# Antibody recognition of a MerR-type helix-turn-helix protein

The target is a protein containing a MerR-type helix-turn-helix domain, and the binder is an antibody Fv.

Target sequence: MAIEIFGPEFRKNLLEDLIALNMEAMKIAQTKNAKSIEWITMKRLEKETGWGRTKLTQWREQGKFNFKRSSENGKVLYDLADVNRFLRTSGYEKGETT

Starting design: VH: QVQLQESGPGLVKPSETLSLTCTVSGFSISDDDWHWVRQAPGKGLEWLGVIDGEGSYEYNTPFTSRLTISVDTSKNQFSLKLSSVTAADTAVYYCAREYDENFGHWGQGTLVTVSS VL: EIVLTQSPDFQSVTPKEKVTITCRASQSAYKMLHWYQQKPDQSPKLLIKHATELHSGIPSRFSGSGSGTDFTLTINSLEAEDAATYYCQQSLSIPLTFGQGTKLEIK

Predicted structure:
Amino acid sequence: MAIEIFGPEFRKNLLEDLIALNMEAMKIAQTKNAKSIEWITMKRLEKETGWGRTKLTQWREQGKFNFKRSSENGKVLYDLADVNRFLRTSGYEKGETT
Amino acid sequence: QVQLQESGPGLVKPSETLSLTCTVSGFSISDDDWHWVRQAPGKGLEWLGVIDGEGSYEYNTPFTSRLTISVDTSKNQFSLKLSSVTAADTAVYYCAREYDENFGHWGQGTLVTVSS
Amino acid sequence: EIVLTQSPDFQSVTPKEKVTITCRASQSAYKMLHWYQQKPDQSPKLLIKHATELHSGIPSRFSGSGSGTDFTLTINSLEAEDAATYYCQQSLSIPLTFGQGTKLEIK
Repeated sequence: MAIEIFGPEFRKNLLEDLIALNMEAMKIAQTKNAKSIEWITMKRLEKETGWGRTKLTQWREQGKFNFKRSSENGKVLYDLADVNRFLRTSGYEKGETT
Repeated sequence: QVQLQESGPGLVKPSETLSLTCTVSGFSISDDDWHWVRQAPGKGLEWLGVIDGEGSYEYNTPFTSRLTISVDTSKNQFSLKLSSVTAADTAVYYCAREYDENFGHWGQGTLVTVSS
Repeated sequence: EIVLTQSPDFQSVTPKEKVTITCRASQSAYKMLHWYQQKPDQSPKLLIKHATELHSGIPSRFSGSGSGTDFTLTINSLEAEDAATYYCQQSLSIPLTFGQGTKLEIK
């Protein structure tokens, strides 16, 4: 007795899901491959700089460094080198303690 | 298409732990920040805390000793535990998705009553 | 902590009239201020984001203005369905905070 594993409706739904997943994965990969400037999220920026969300957001809103809003996922991305330039030149750079 | 749904017991006895789960559908919980907000009957909205898909969290100051927010990415859920509850913790509890620095998606809310 | 103070707490309004609700922040929130509508027994609904940007699907009679410490929500021609409580919320600093709310009723 053969068990039918793949019906027409199952194949259609699977293809649609795979296409959607592939499109989402391509968007994520394009964001990660923006290499001419290292654009990073707020979470990474907190780790890299040692500053918290509130202070980094204040400086962003004061125009202290470059940022952009991603049209794909709405996240704010930061130019890490420019943030570090600001922190160094303004005397806010936190040294590594370890 | 993104939907959030709170679930959990609607009645909790004083001194016990309030426990709620928010189930997220339509998007991966790993991609955004997830909040709990509550509203006592007839009162305003009160922010409780946030967690991201990696488990990094922040709590509102009055709740730091009693609140635990956690995330389960395999179930696409995040949860709230509030210990040592009193009648003052009676409220509608909402889960919410932070996207673009605002709350565009909310659960329907679930009333939790703290009573003997 | 940024405290948000709304004014008025309550307003009874005739249909078709213009309604203005204000939100004052205890320190600058820049444009990180959002407005929500909440009807009885419902979840809050995002209306205006980043002080001035109309959220998708929200009627154009709603608008927001301001930055820094003074913000305004305007309903240009009030409809019966706009009877609700309105909240401002800042996302600049943790803890995130809401205004105390403004209840609008229809006369």

The site on the target combines helical residues (K43, R53, T54, T57, Q58, R60, E61 and Q62) with a strand-loop-strand segment from R69 to V76. Numbering is sequential along each chain, and antibody residues are marked heavy-chain or light-chain. All structures and outcomes here are computed, not measured. The starting design is the first running best.

## Round 1: heavy-chain D100N and light-chain L92Y

Introducing heavy-chain D100N and light-chain L92Y lowers the predicted affinity. Heavy-chain D100 forms a salt bridge with target R69, whereas neutral asparagine offers hydrogen bonds to R69 and the G74 backbone. Light-chain L92 lies against target T57 and Q58; the larger tyrosine reaches Q58, E61 and Q62. The pose shifts, and light-chain Y30 loses its hydrogen bond to target Q62. Either mutation could be responsible, and neither is kept.

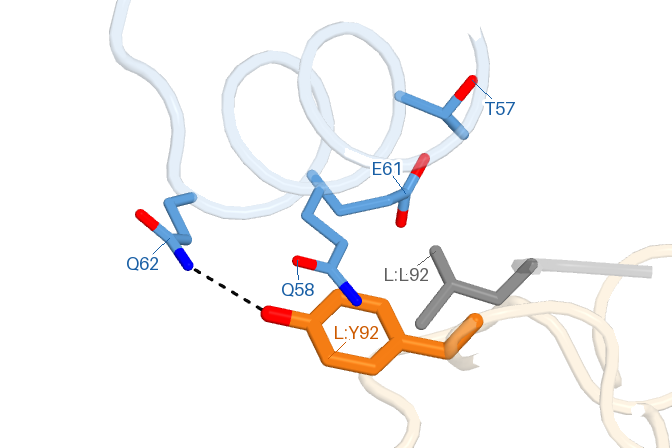
Light-chain L92Y, with the old side chain in gray, the new one in orange, and target T57, Q58, E61 and Q62 in blue. Throughout, dashed lines are the polar contacts of just the one model drawn; only those that persist from model to model count as bonds in the text.

## Round 2: heavy-chain F27Y and light-chain L96R

The sequence containing heavy-chain F27Y and light-chain L96R is predicted to bind about as tightly as the running best. Heavy-chain position 27 makes no persistent contact in either form. Light-chain L96 only grazes target R53, and arginine brings a like charge close to it. The contacts do not explain why this is tolerated. The starting design stays.

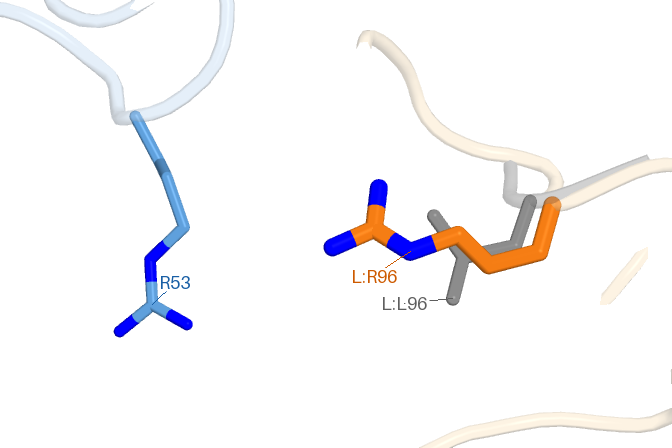
Light-chain L96R beside target R53.

## Round 3: light-chain K31R and L92Y

With light-chain K31R and L92Y, the modelled grip on the target is worse, and both are dropped. Lysine and arginine alike only brush target E61. The tyrosine again hydrogen-bonds to target Q62 while light-chain Y30 loses that bond, suggesting that the two rings compete for one partner.

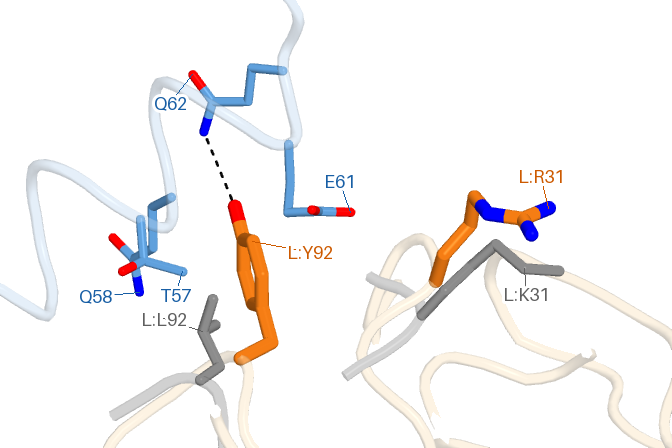
Light-chain L92Y and K31R with target T57, Q58, E61 and Q62.

## Round 4: heavy-chain D100Q and E101Q

Under heavy-chain D100Q and E101Q, the interface is expected to become far weaker. Both original carboxylates pair with target R69, and the glutamate also pairs with R60. Glutamine retains hydrogen-bonding capacity but has no charge, so lost attraction to these arginines is the likely cause. The variant cannot be placed reliably on the target and is discarded.

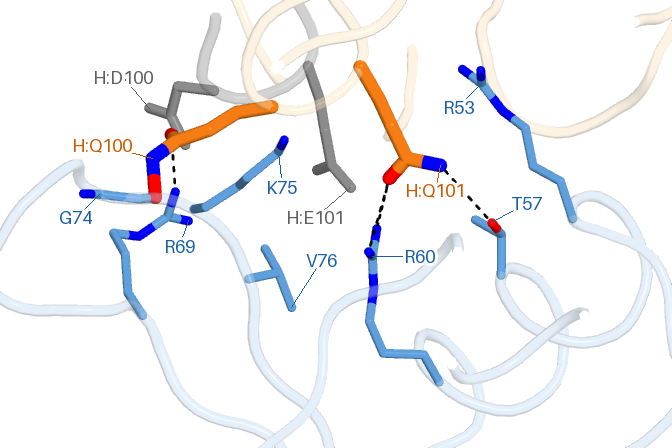
Heavy-chain D100Q and E101Q amid target residues including R60, R69 and G74.

## Round 5: heavy-chain E98D and light-chain Y30M

Introducing heavy-chain E98D and light-chain Y30M sharply lowers the predicted affinity. The original glutamate forms a salt bridge with target R53, while the tyrosine rests against target E61 and Q62 and hydrogen-bonds to the latter. Aspartate has less reach, and methionine lacks both ring and hydroxyl. Either loss may matter, but the new pose is too uncertain to tell. The running best stands.

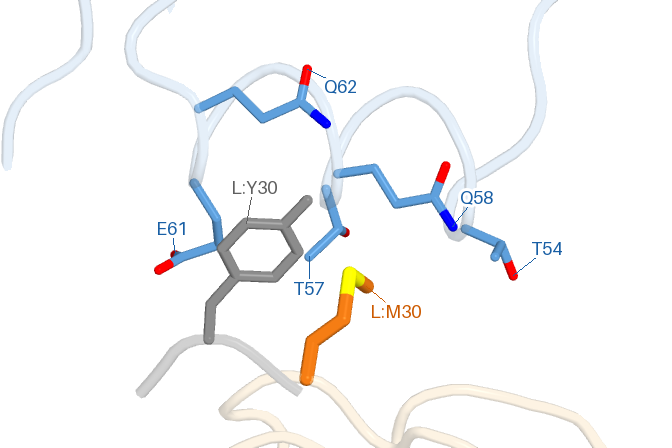
Light-chain Y30M with target residues including Q58, E61 and Q62.

## Round 6: heavy-chain Y99F and light-chain M32I

The sequence containing heavy-chain Y99F and light-chain M32I is predicted to bind more tightly and becomes the running best. Without its hydroxyl, the heavy-chain ring gives up hydrogen bonding to the backbone of target N73 and G74 and settles against G74 and K75. Isoleucine keeps methionine's contact with target E61 but not T57. Heavy-chain E101 also loses its salt bridge to target R69, so the contacts do not readily explain the gain, and neither mutation can be credited alone.

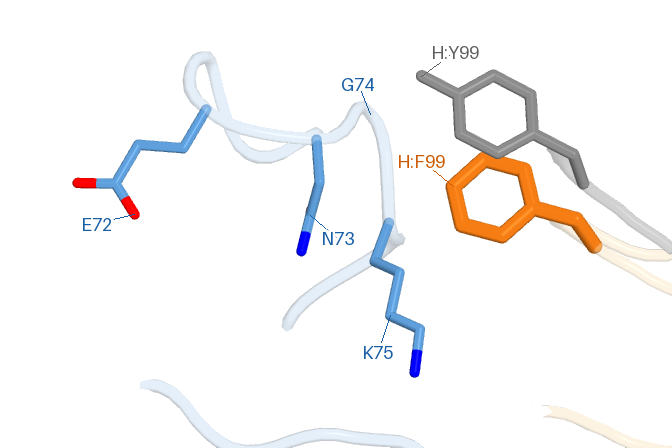
Heavy-chain Y99F beside target E72, N73, G74 and K75.

## Round 7: heavy-chain F99Y and light-chain I94K

With heavy-chain F99Y and light-chain I94K, the antibody is predicted to grip less well. Tyrosine recovers its hydrogen bonds to the target backbone. Light-chain I94 bonds through its backbone to target T54; lysine loses this bond and puts a positive charge near target R53. Repulsion, the reversal of the earlier mutation, or both may contribute. Neither is kept.

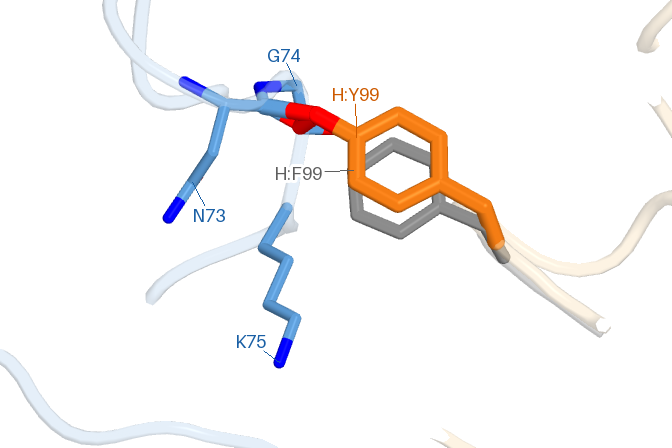
Heavy-chain F99Y beside target N73, G74 and K75.

## Round 8: light-chain Y30K and L92Q

Under light-chain Y30K and L92Q, the computed interface becomes far weaker. Tyrosine and leucine together cover target T57, Q58, E61 and Q62. Their flexible, polar replacements make no lasting contact, and the antibody adopts a different pose. This helical face appears to need aromatic or aliphatic packing, despite its polar residues. The running best is unchanged.

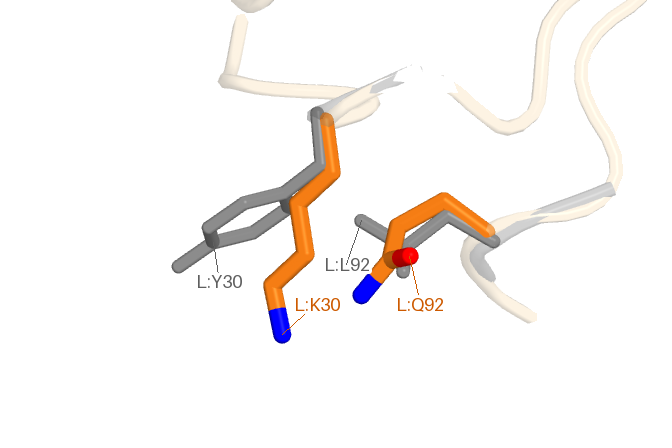
Light-chain Y30K and L92Q, with the old binder superimposed on the new pose.

## Round 9: light-chain Y30R and H50Y

Introducing light-chain Y30R and H50Y greatly reduces the predicted affinity and leaves no dependable pose. The histidine has only marginal contact with target R69, so removing the tyrosine from target E61 and Q62 seems the likelier cause, though it is not isolated. Both mutations are dropped.

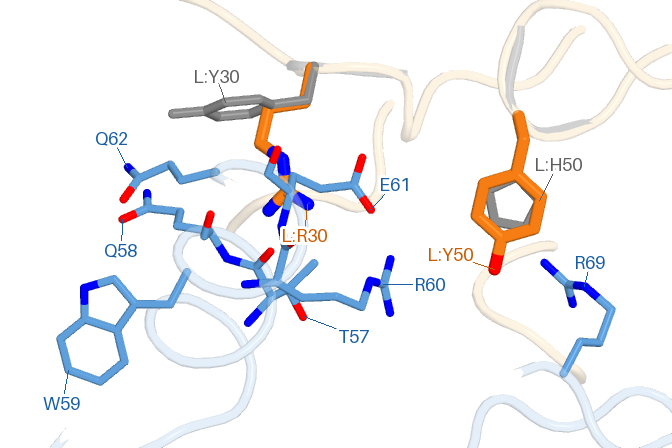
Light-chain Y30R and H50Y overlaid on the earlier pose, with target residues including E61, Q62 and R69.

## Round 10: heavy-chain E98D and light-chain K31N

The sequence containing heavy-chain E98D and light-chain K31N is predicted to bind far more loosely and is set aside. Light-chain position 31 stays at the fringe of target E61. Aspartate fails to keep the salt bridge to target R53, which also loses its pairing with heavy-chain D33. Charge is conserved at heavy-chain position 98, so the missing methylene probably matters: an ion pair needs reach too.

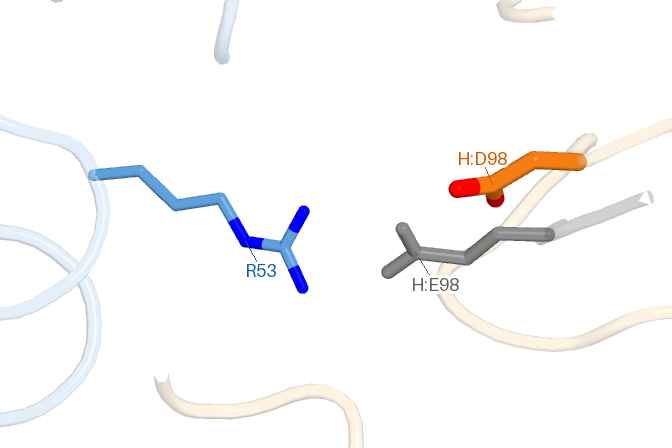
Heavy-chain E98D with target R53.

## Round 11: heavy-chain D31W, light-chain I32H and L92R

With heavy-chain D31W and light-chain I32H and L92R, the modelled grip is far worse and the pose is unresolved. In the running best, which stays, the aspartate's backbone bonds to target K75, the isoleucine meets E61, and the leucine covers T57 and Q58. Added bulk in the heavy chain or added polarity in the light chain could each disrupt this fit.

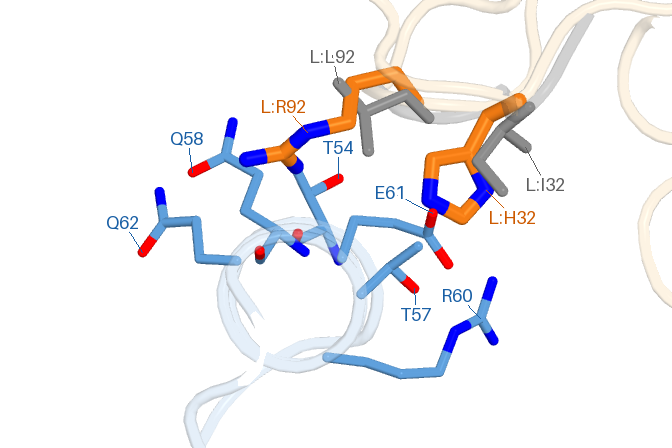
Light-chain I32H and L92R overlaid on the earlier pose, with target residues including T57, Q58 and E61.

## Round 12: heavy-chain F99W and D100R, light-chain Y30S

Under heavy-chain F99W and D100R and light-chain Y30S, the interface is expected to weaken greatly. Tryptophan keeps the contacts with target G74 and K75 and adds N73. Arginine, however, replaces a salt bridge to target R69 with a like-charge encounter, and serine bonds to target E61 but abandons Q62. These last two changes plausibly dominate, and none of the three is kept.

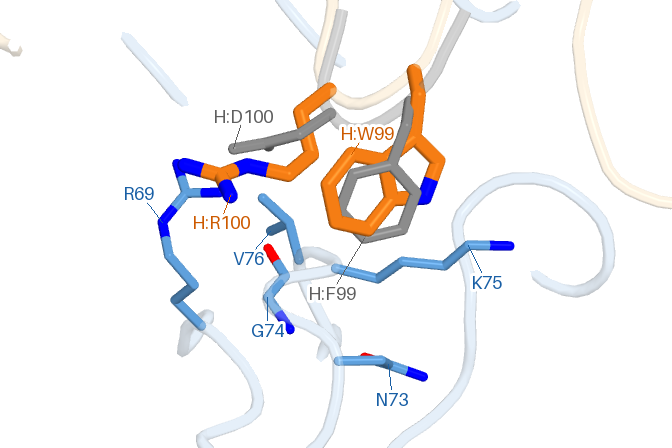
Heavy-chain F99W and D100R with target R69, N73, G74, K75 and V76.

## Round 13: heavy-chain D32F, light-chain A29V and K31R

Introducing heavy-chain D32F with light-chain A29V and K31R raises the predicted affinity, and all three enter the running best. Where aspartate scarcely reaches target K75, phenylalanine lies against N73. The light-chain positions remain peripheral. Elsewhere, heavy-chain D33 switches from target R53 to K75, heavy-chain E101 regains target R69, and heavy-chain D100 bonds backbone to backbone with target G74, although contacts from heavy-chain D31 and E54 disappear. A better fit around the target loop is a reasonable inference, but no single mutation is isolated.

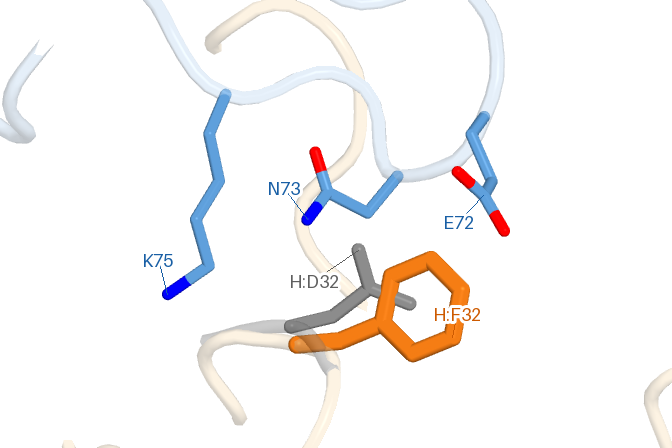
Heavy-chain D32F with target E72, N73 and K75, the old binder superimposed on the new pose.

## Round 14: light-chain I32L and I94Y

The sequence containing light-chain I32L and I94Y is predicted to bind more tightly and becomes the running best. The partners stay the same: target E61 for light-chain position 32, and target R53 for position 94. Leucine's branching may fit better, and an aromatic ring offers arginine a broad, favorable surface, but the contacts alone do not account for the gain.

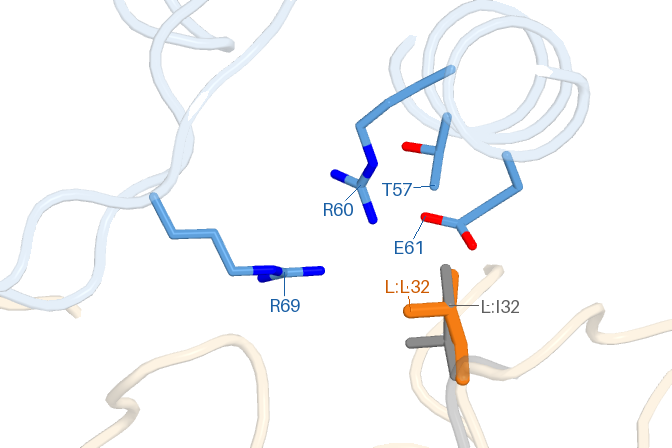
Light-chain I32L with target T57, R60, E61 and R69.

## Round 15: heavy-chain D33G, D100Y and E101R

With heavy-chain D33G, D100Y and E101R, the predicted grip is far worse, and no trustworthy pose emerges. The original acids engage target K75, the G74 backbone, and R60 and R69, respectively. Removing them and adding arginine probably turns attraction to this basic patch into repulsion. The mutations are discarded.

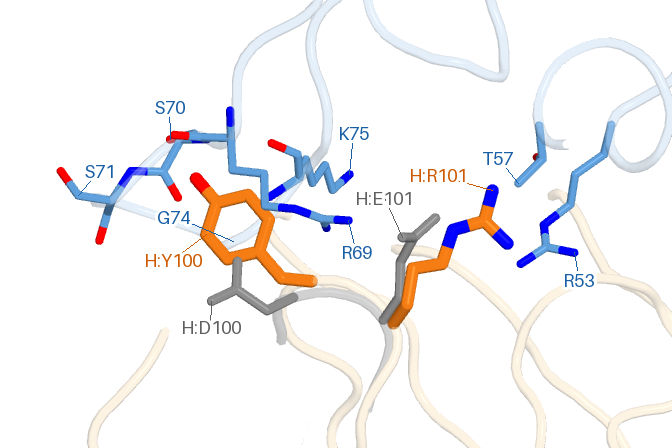
Heavy-chain D100Y and E101R overlaid on the earlier pose, with target residues including R69, G74 and K75.

## The resulting design

The best design comes from round 14 and is predicted to bind far better than the start, with a confidently modelled interface. It carries heavy-chain D32F and Y99F and light-chain A29V, K31R, M32L and I94Y.

Final design: VH: QVQLQESGPGLVKPSETLSLTCTVSGFSISDFDWHWVRQAPGKGLEWLGVIDGEGSYEYNTPFTSRLTISVDTSKNQFSLKLSSVTAADTAVYYCAREFDENFGHWGQGTLVTVSS VL: EIVLTQSPDFQSVTPKEKVTITCRASQSVYRLLHWYQQKPDQSPKLLIKHATELHSGIPSRFSGSGSGTDFTLTINSLEAEDAATYYCQQSLSYPLTFGQGTKLEIK

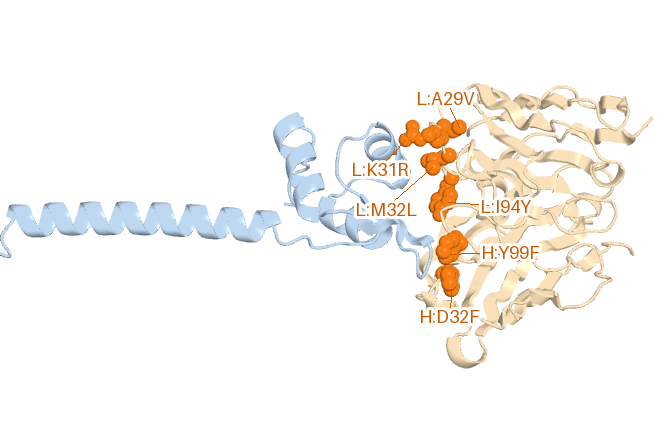
The final complex, with the target in pale blue, the antibody in pale orange, and side chains that differ from the start as orange spheres.

## What the target asks of a binder

The predictions favor an acidic heavy chain facing the target's basic residues: D33 pairs with target K75, D52 and E54 with target K43, and E101 with target R60 and R69. They also favor retaining heavy-chain E98 and D100, although their initial salt bridges are absent from the final model. Heavy-chain F32 and F99 supply aromatic packing around target N73 and G74.

On the helical surface, the favored light chain presents Y30 to target Q58, E61 and Q62, aliphatic L32 and L92 to target E61, T57 and Q58, and aromatic Y94 to target R53. Light-chain R31 finds an acidic partner in target E61.

The changes to avoid are neutralizing or reversing the charge of heavy-chain D100 and E101, shortening heavy-chain E98, and replacing light-chain Y30 or L92. Every variant with such a change is predicted to bind worse, though always in company with other mutations, so these recurring patterns are firmer evidence than any single round.